Target, the ECs1072 family phage-associated protein from Enterobacterales: MEISLSKYYGLFTNTYNNVLKTLKLEAHEISWRSDKQNYLSERTLNIFKLDLLLFGYKQENDPHRLILKGKNALVSYLVNNKKIPFGDAKNITLADALILLSGELRELKVSDEIMSQLKQGDFNFNDYHSLEFVFQYPGYQDDEWDPDLWDKRLLK

Starting design, a 67-residue minibinder: LPGLPGGERDRIKREIIGPIFEKLDELMAIYREIVAKRDDLSEDDKEMYVQKMQRKINMMKAKLNDL

The predicted pose of the binder on its target:
Amino acid sequence: MEISLSKYYGLFTNTYNNVLKTLKLEAHEISWRSDKQNYLSERTLNIFKLDLLLFGYKQENDPHRLILKGKNALVSYLVNNKKIPFGDAKNITLADALILLSGELRELKVSDEIMSQLKQGDFNFNDYHSLEFVFQYPGYQDDEWDPDLWDKRLLK
Amino acid sequence: LPGLPGGERDRIKREIIGPIFEKLDELMAIYREIVAKRDDLSEDDKEMYVQKMQRKINMMKAKLNDL
Repeated sequence: MEISLSKYYGLFTNTYNNVLKTLKLEAHEISWRSDKQNYLSERTLNIFKLDLLLFGYKQENDPHRLILKGKNALVSYLVNNKKIPFGDAKNITLADALILLSGELRELKVSDEIMSQLKQGDFNFNDYHSLEFVFQYPGYQDDEWDPDLWDKRLLK
Repeated sequence: LPGLPGGERDRIKREIIGPIFEKLDELMAIYREIVAKRDDLSEDDKEMYVQKMQRKINMMKAKLNDL
């Protein structure tokens, strides 16, 4: 399946908006090229990578989504690839899932074309961000992630 | 607006910046209509252009709030 750069931009933007809503931030409070914008872009990117990982997993293992829809894909991935017992995986939080998958997400390469599209859309991804924002905001919360987003937008 | 009393600065911000936000929202609405009429764009491209403009509008609002 080929996913257009415009669809990737829309998927990222939707997740970014969920992050803002969960953190109780208004888009008009985020200054251009600020450290806050960088932090929020990087926070969103980790969830975007999770979606990218799981979408690929679902396409390979359950293309018709008979079983591996929504959060079920994450549960299946953790059981099969991280050896997490099913009982622990079925109730896992977003925060804990990202901890368990941090190695995979760090190694996941989002293509240069996608990253360029996001940067042209005024998302800021630099190697610096203020530790102030890291300590100011809580860890990942479940409402930041819509596990059905990619299937709803990409599968017609 | 350095040098103004705090209450006066807040009043000027509300009375000047508020109408600017309203005009920016009007611009956004016009832009949505223009993009919707572009028959040469896919629906995905239309959505992307609208999202990008909304982000630019929001960033302008953020800069105005910092004055």

The binder met the target through its second helix. At one end, binder D44 and E47 formed salt bridges with target K7 and R153. In the middle, binder M48, Q51 and K52 gathered around target Y9, while R55 and K56 engaged the target's G121 to F123 stretch. Binder positions 58 to 66 faced target A27 to W32. All structures and effects on binding described here came from computational prediction, not from laboratory measurement.

The first design replaced F with W at position 21, which, per the model, probably boosted affinity for the target. On the binder's first helix, F21 had made no steady contact, whereas W21 rested against target H28. The larger indole ring likely spanned a gap that phenylalanine could not. This design became the current lead.

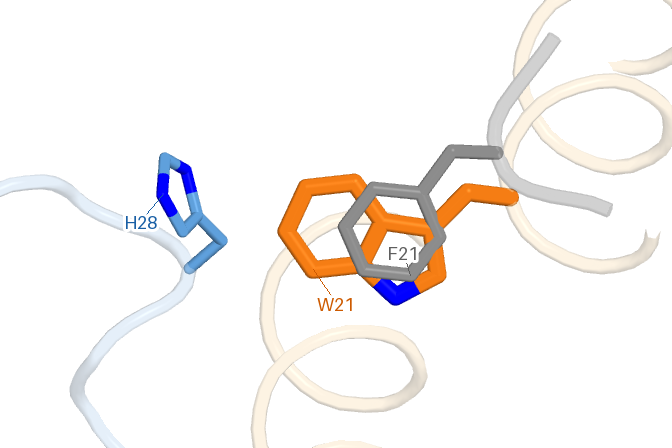
F to W at position 21 beside target H28, with the old side chain gray, the new one orange and target residues blue. Only one of the repeated predictions is pictured each time, with dashes for its possible hydrogen bonds; the discussion ignores those that don't recur across predictions.

Introduced into the current lead, K to D at position 52 produced a large loss in predicted binding. K52 had lain against target Y9 and G121 and hydrogen-bonded to Q117. The variant could not be placed reliably on the target, perhaps because aspartate put a short, negative side chain where a long carbon chain had been. K52 stayed.

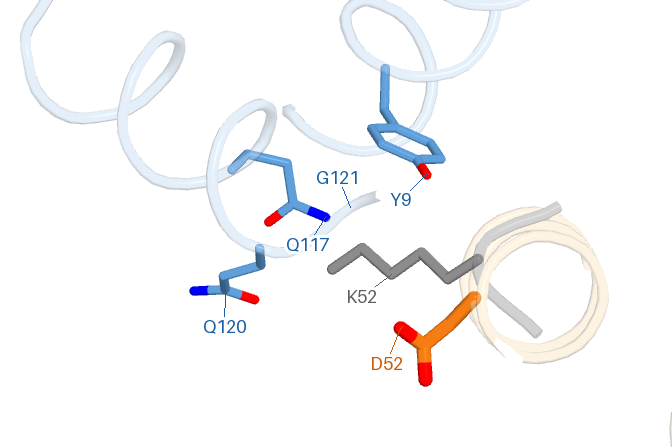
K to D at position 52, with target Y9, Q117, Q120 and G121.

In the design with M to F at position 59, predicted recognition of the target improved over the current lead. M59 had touched target W32 and D122. F59 kept both and reached target I30, S31 and Q37, suggesting that the broad ring filled this pocket more fully. Although binder A62 lost its contact with target E29, the replacement was carried forward.

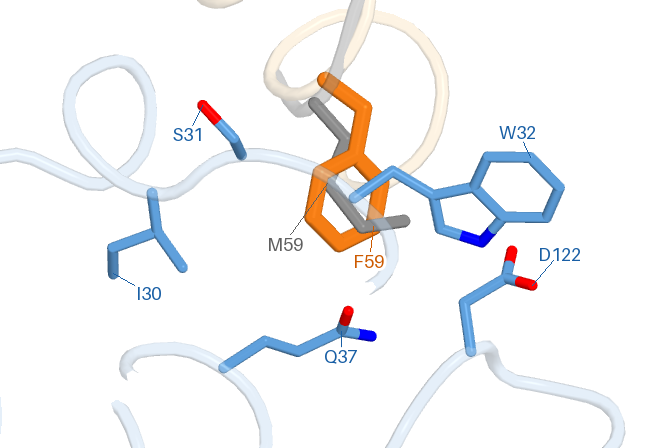
M to F at position 59, with target I30, S31, W32, Q37 and D122.

Given R to P at position 55 and F to V at position 59, modelled binding dropped sharply, and no dependable complex emerged. R55 had hydrogen-bonded to the backbone of target G121 and D122 and leaned on F123. Proline cannot donate those bonds and tends to break helices, while valine is much smaller than phenylalanine. Either could have been responsible, and neither was kept.

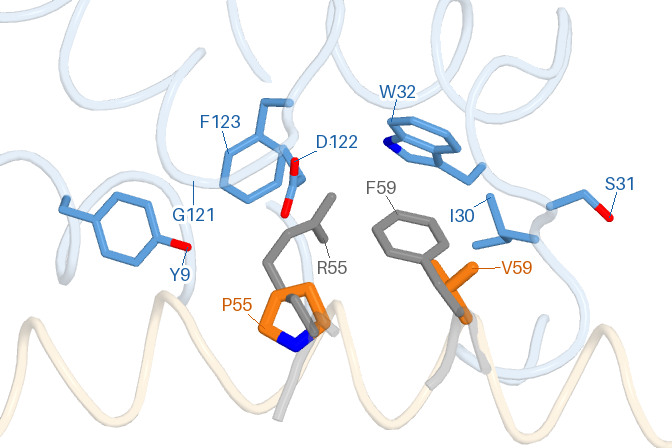
R to P at position 55 and F to V at position 59, overlaid on the earlier pose near target W32, G121, D122 and F123.

Per the model, F to L at position 59 probably lowered affinity. Leucine held on to target W32 and D122 but gave up I30, S31 and Q37, so hydrophobic character alone seemed insufficient. The lead retained F59.

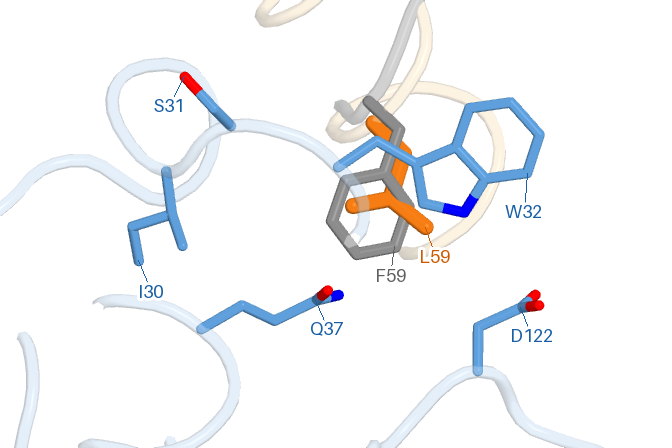
F to L at position 59, with target I30, S31, W32, Q37 and D122.

Placed in the current lead, M to L at position 28 produced no net change in expected binding. Neither side chain at this first-helix position made lasting contact with the target, which may explain the indifference. The replacement was not adopted.

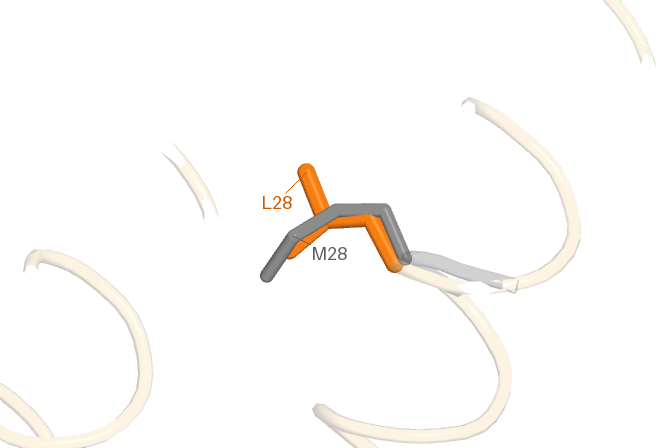
M to L at position 28, with no target residue near enough to draw.

With F to A at position 59, computed recognition was far poorer than in the current lead. Alanine's methyl group reached only target W32, presumably leaving most of the pocket empty. A new contact between binder A62 and target S31 did not compensate, and F59 remained.

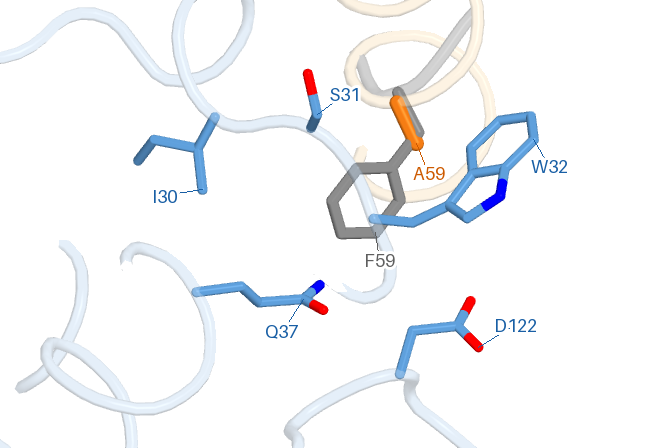
F to A at position 59, with target I30, S31, W32, Q37 and D122.

Given W to H at position 21 and F to M at position 59, predicted binding fell. H21 did not maintain the contact with target H28, and M59 reached only target W32 and D122. Binder A62 gained a backbone hydrogen bond to target H28 and contacts with E29 and I30, apparently too little to offset the lost packing. The design did not separate the two effects and was set aside.

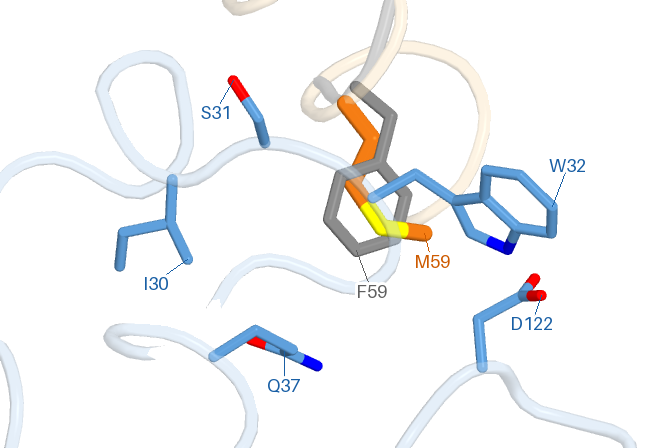
F to M at position 59, with target I30, S31, W32, Q37 and D122.

According to the model, A to V at position 62 probably lowered affinity by a wide margin. A62 had touched only target H28, and valine added E29, I30 and S31. However, binder Q51 parted from target Y9, and binder D66 lost its hydrogen bond to target S31. The branched side chain may have wedged the helix out of position, so alanine was retained.

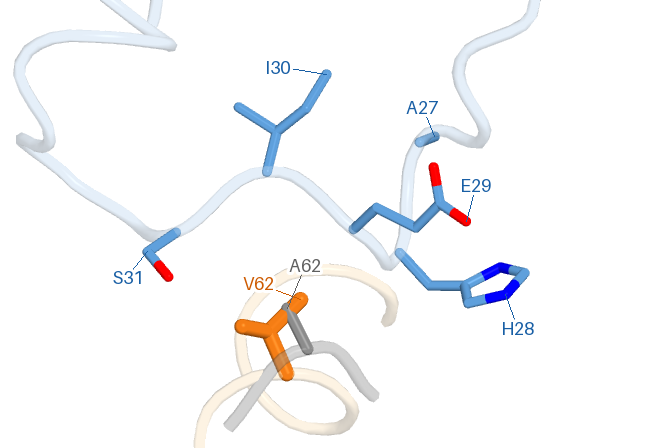
A to V at position 62, with target A27, H28, E29, I30 and S31.

Introduced together, E to R at position 47 and Q to S at position 51 produced a large loss in modelled binding, leaving the binder's placement uncertain. Arginine put a positive charge where E47 had paired with target R153, and serine was probably too short to cover target Y9 and T13 as Q51 had. Either could have contributed, and the lead was unchanged.

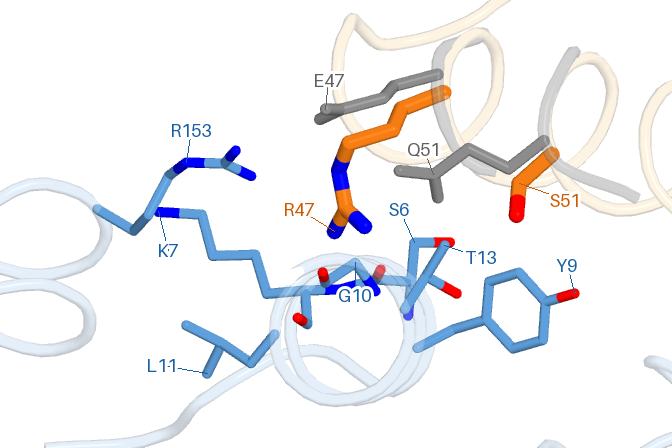
E to R at position 47 and Q to S at position 51, overlaid on the earlier pose near target Y9, T13 and R153.

In the design with Q to L at position 51 and K to M at position 52, predicted recognition was better than in the current lead. L51 still met target Y9 and T13, and M52 still met target Y9 and G121, though the hydrogen bond to Q117 was gone. Nonpolar side chains plausibly suited the surface around the tyrosine ring, but neither replacement was tried alone. Both entered the lead.

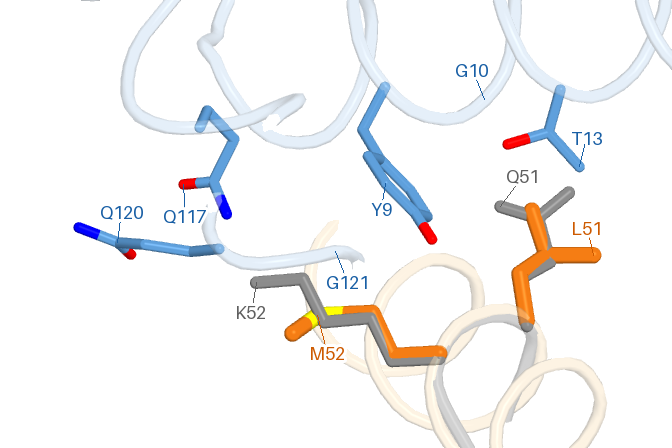
Q to L at position 51 and K to M at position 52, with target Y9, T13, Q117 and G121.

Given D to I at position 45 and M to F at position 52, expected binding dropped. D45 had hydrogen-bonded to target S6, which isoleucine only grazed, and binder D44 lost a hydrogen bond to target S4. F52 met target Y9 and G121, as methionine had. The cost could have come from the lost polar bonds or the bulkier ring, and the pair was discarded.

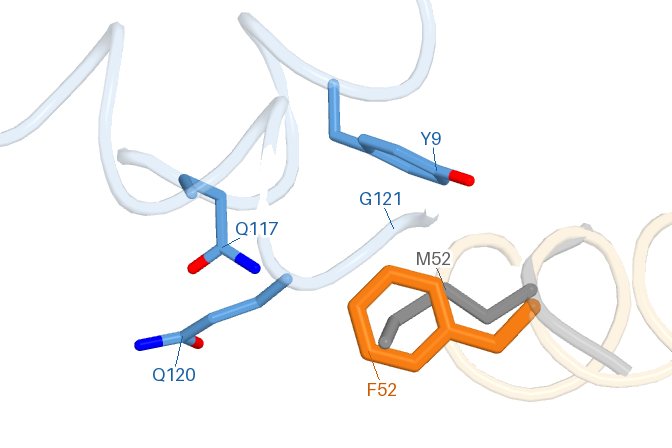
M to F at position 52, with target Y9, Q117, Q120 and G121.

Per the model, D to Q at position 45 probably did not alter affinity. Glutamine merely brushed target S6, suggesting that the aspartate's hydrogen bond mattered little by itself. The lead kept D45.

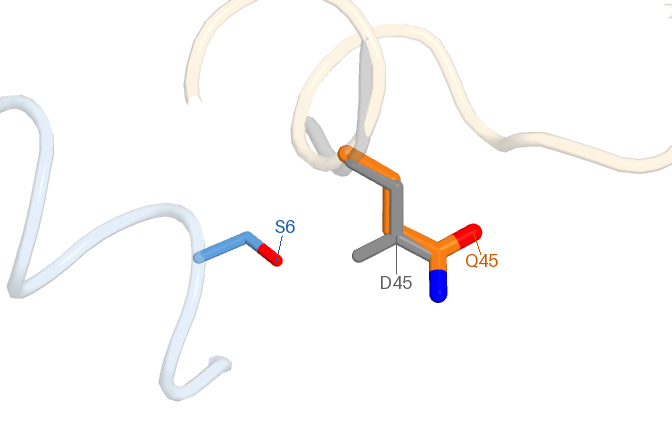
D to Q at position 45, with target S6.

Introduced alone into the current lead, F to M at position 59 produced a loss in computed binding. Contact again shrank to target W32 and D122, supporting the idea that the ring's reach to I30, S31 and Q37 was valuable. F59 stayed.

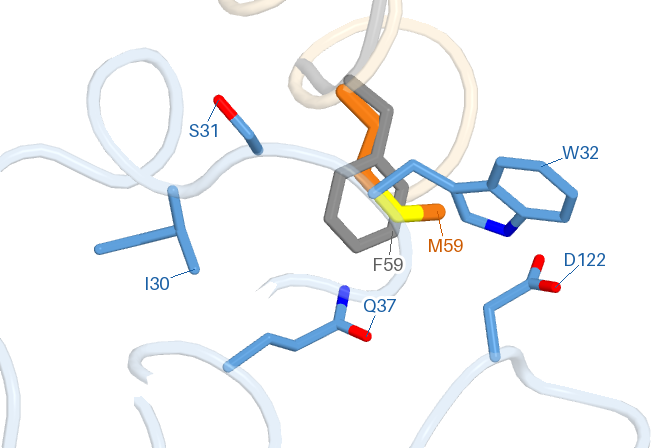
F to M at position 59, with target I30, S31, W32, Q37 and D122.

With E to Y at position 47, predicted recognition was much poorer than in the current lead, and the model found no convincing bound arrangement. Bulky, neutral tyrosine could not reproduce the salt bridge to target R153. This fitted the earlier design carrying R47, which also lacked the acid, and E47 was retained.

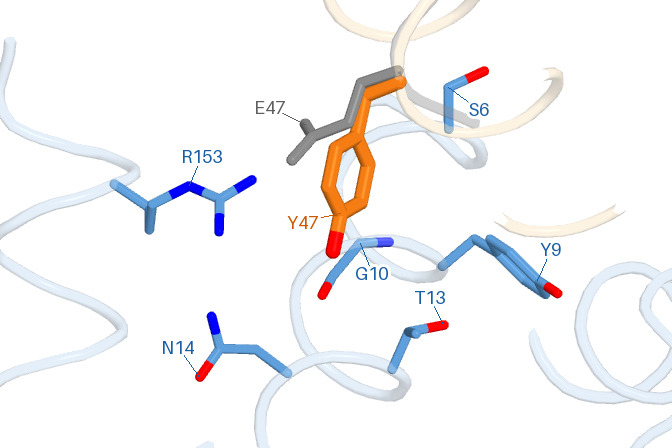
E to Y at position 47, overlaid on the earlier pose near target Y9, G10, T13 and R153.

Given D to A at position 45 and R to I at position 55, modelled binding fell steeply. A45 made no stable contact. I55 lay against target T13, Y16 and F123 but could not supply arginine's hydrogen bonds to the backbone of G121 and D122. Binder D44 also lost its bond to target S4, and binder F59 its contact with target I30. Since position 45 had tolerated glutamine, removing R55 was the likelier cause, though it was not isolated. Neither replacement was kept.

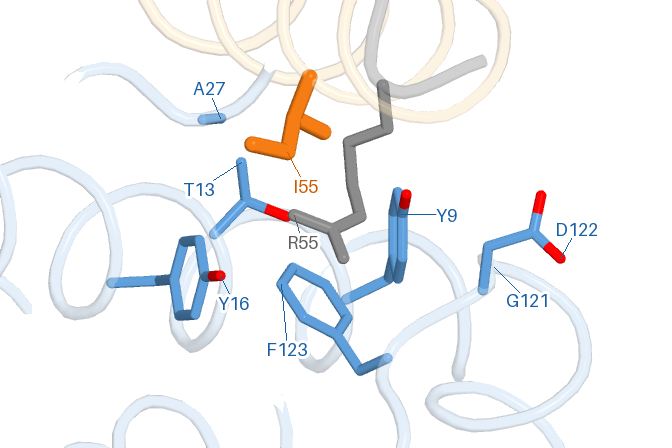
R to I at position 55, with target T13, Y16, G121, D122 and F123.

The best design overall carried W21, L51, M52 and F59, and was predicted to bind far better than the start, with a confidently modelled interface. Its sequence: LPGLPGGERDRIKREIIGPIWEKLDELMAIYREIVAKRDDLSEDDKEMYVLMMQRKINFMKAKLNDL

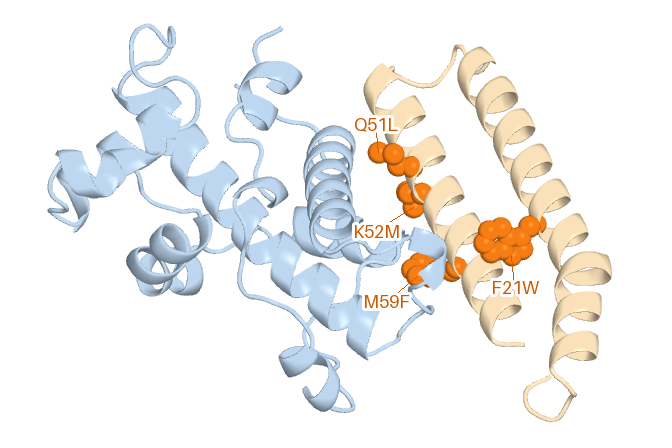
The final complex, with the target pale blue, the binder pale orange and side chains that differ from the start as orange spheres.

Against this target, the predictions favored a helix combining nonpolar packing with specific polar anchors. Binder position 59 did best with an aromatic ring in the pocket around target W32, where methionine, leucine and especially alanine fell short. Leucine and methionine together at positions 51 and 52 suited target Y9, and tryptophan at position 21 extended the interface to target H28. The apparent anchors were an acid at position 47 facing target R153 and, less directly shown, arginine at position 55 bonding to the backbone of target G121 and D122. The predictions argued against aspartate at position 52 and against enlarging the alanine at position 62, even when that added contacts. Positions 28 and 45 each tolerated a mild replacement without benefit.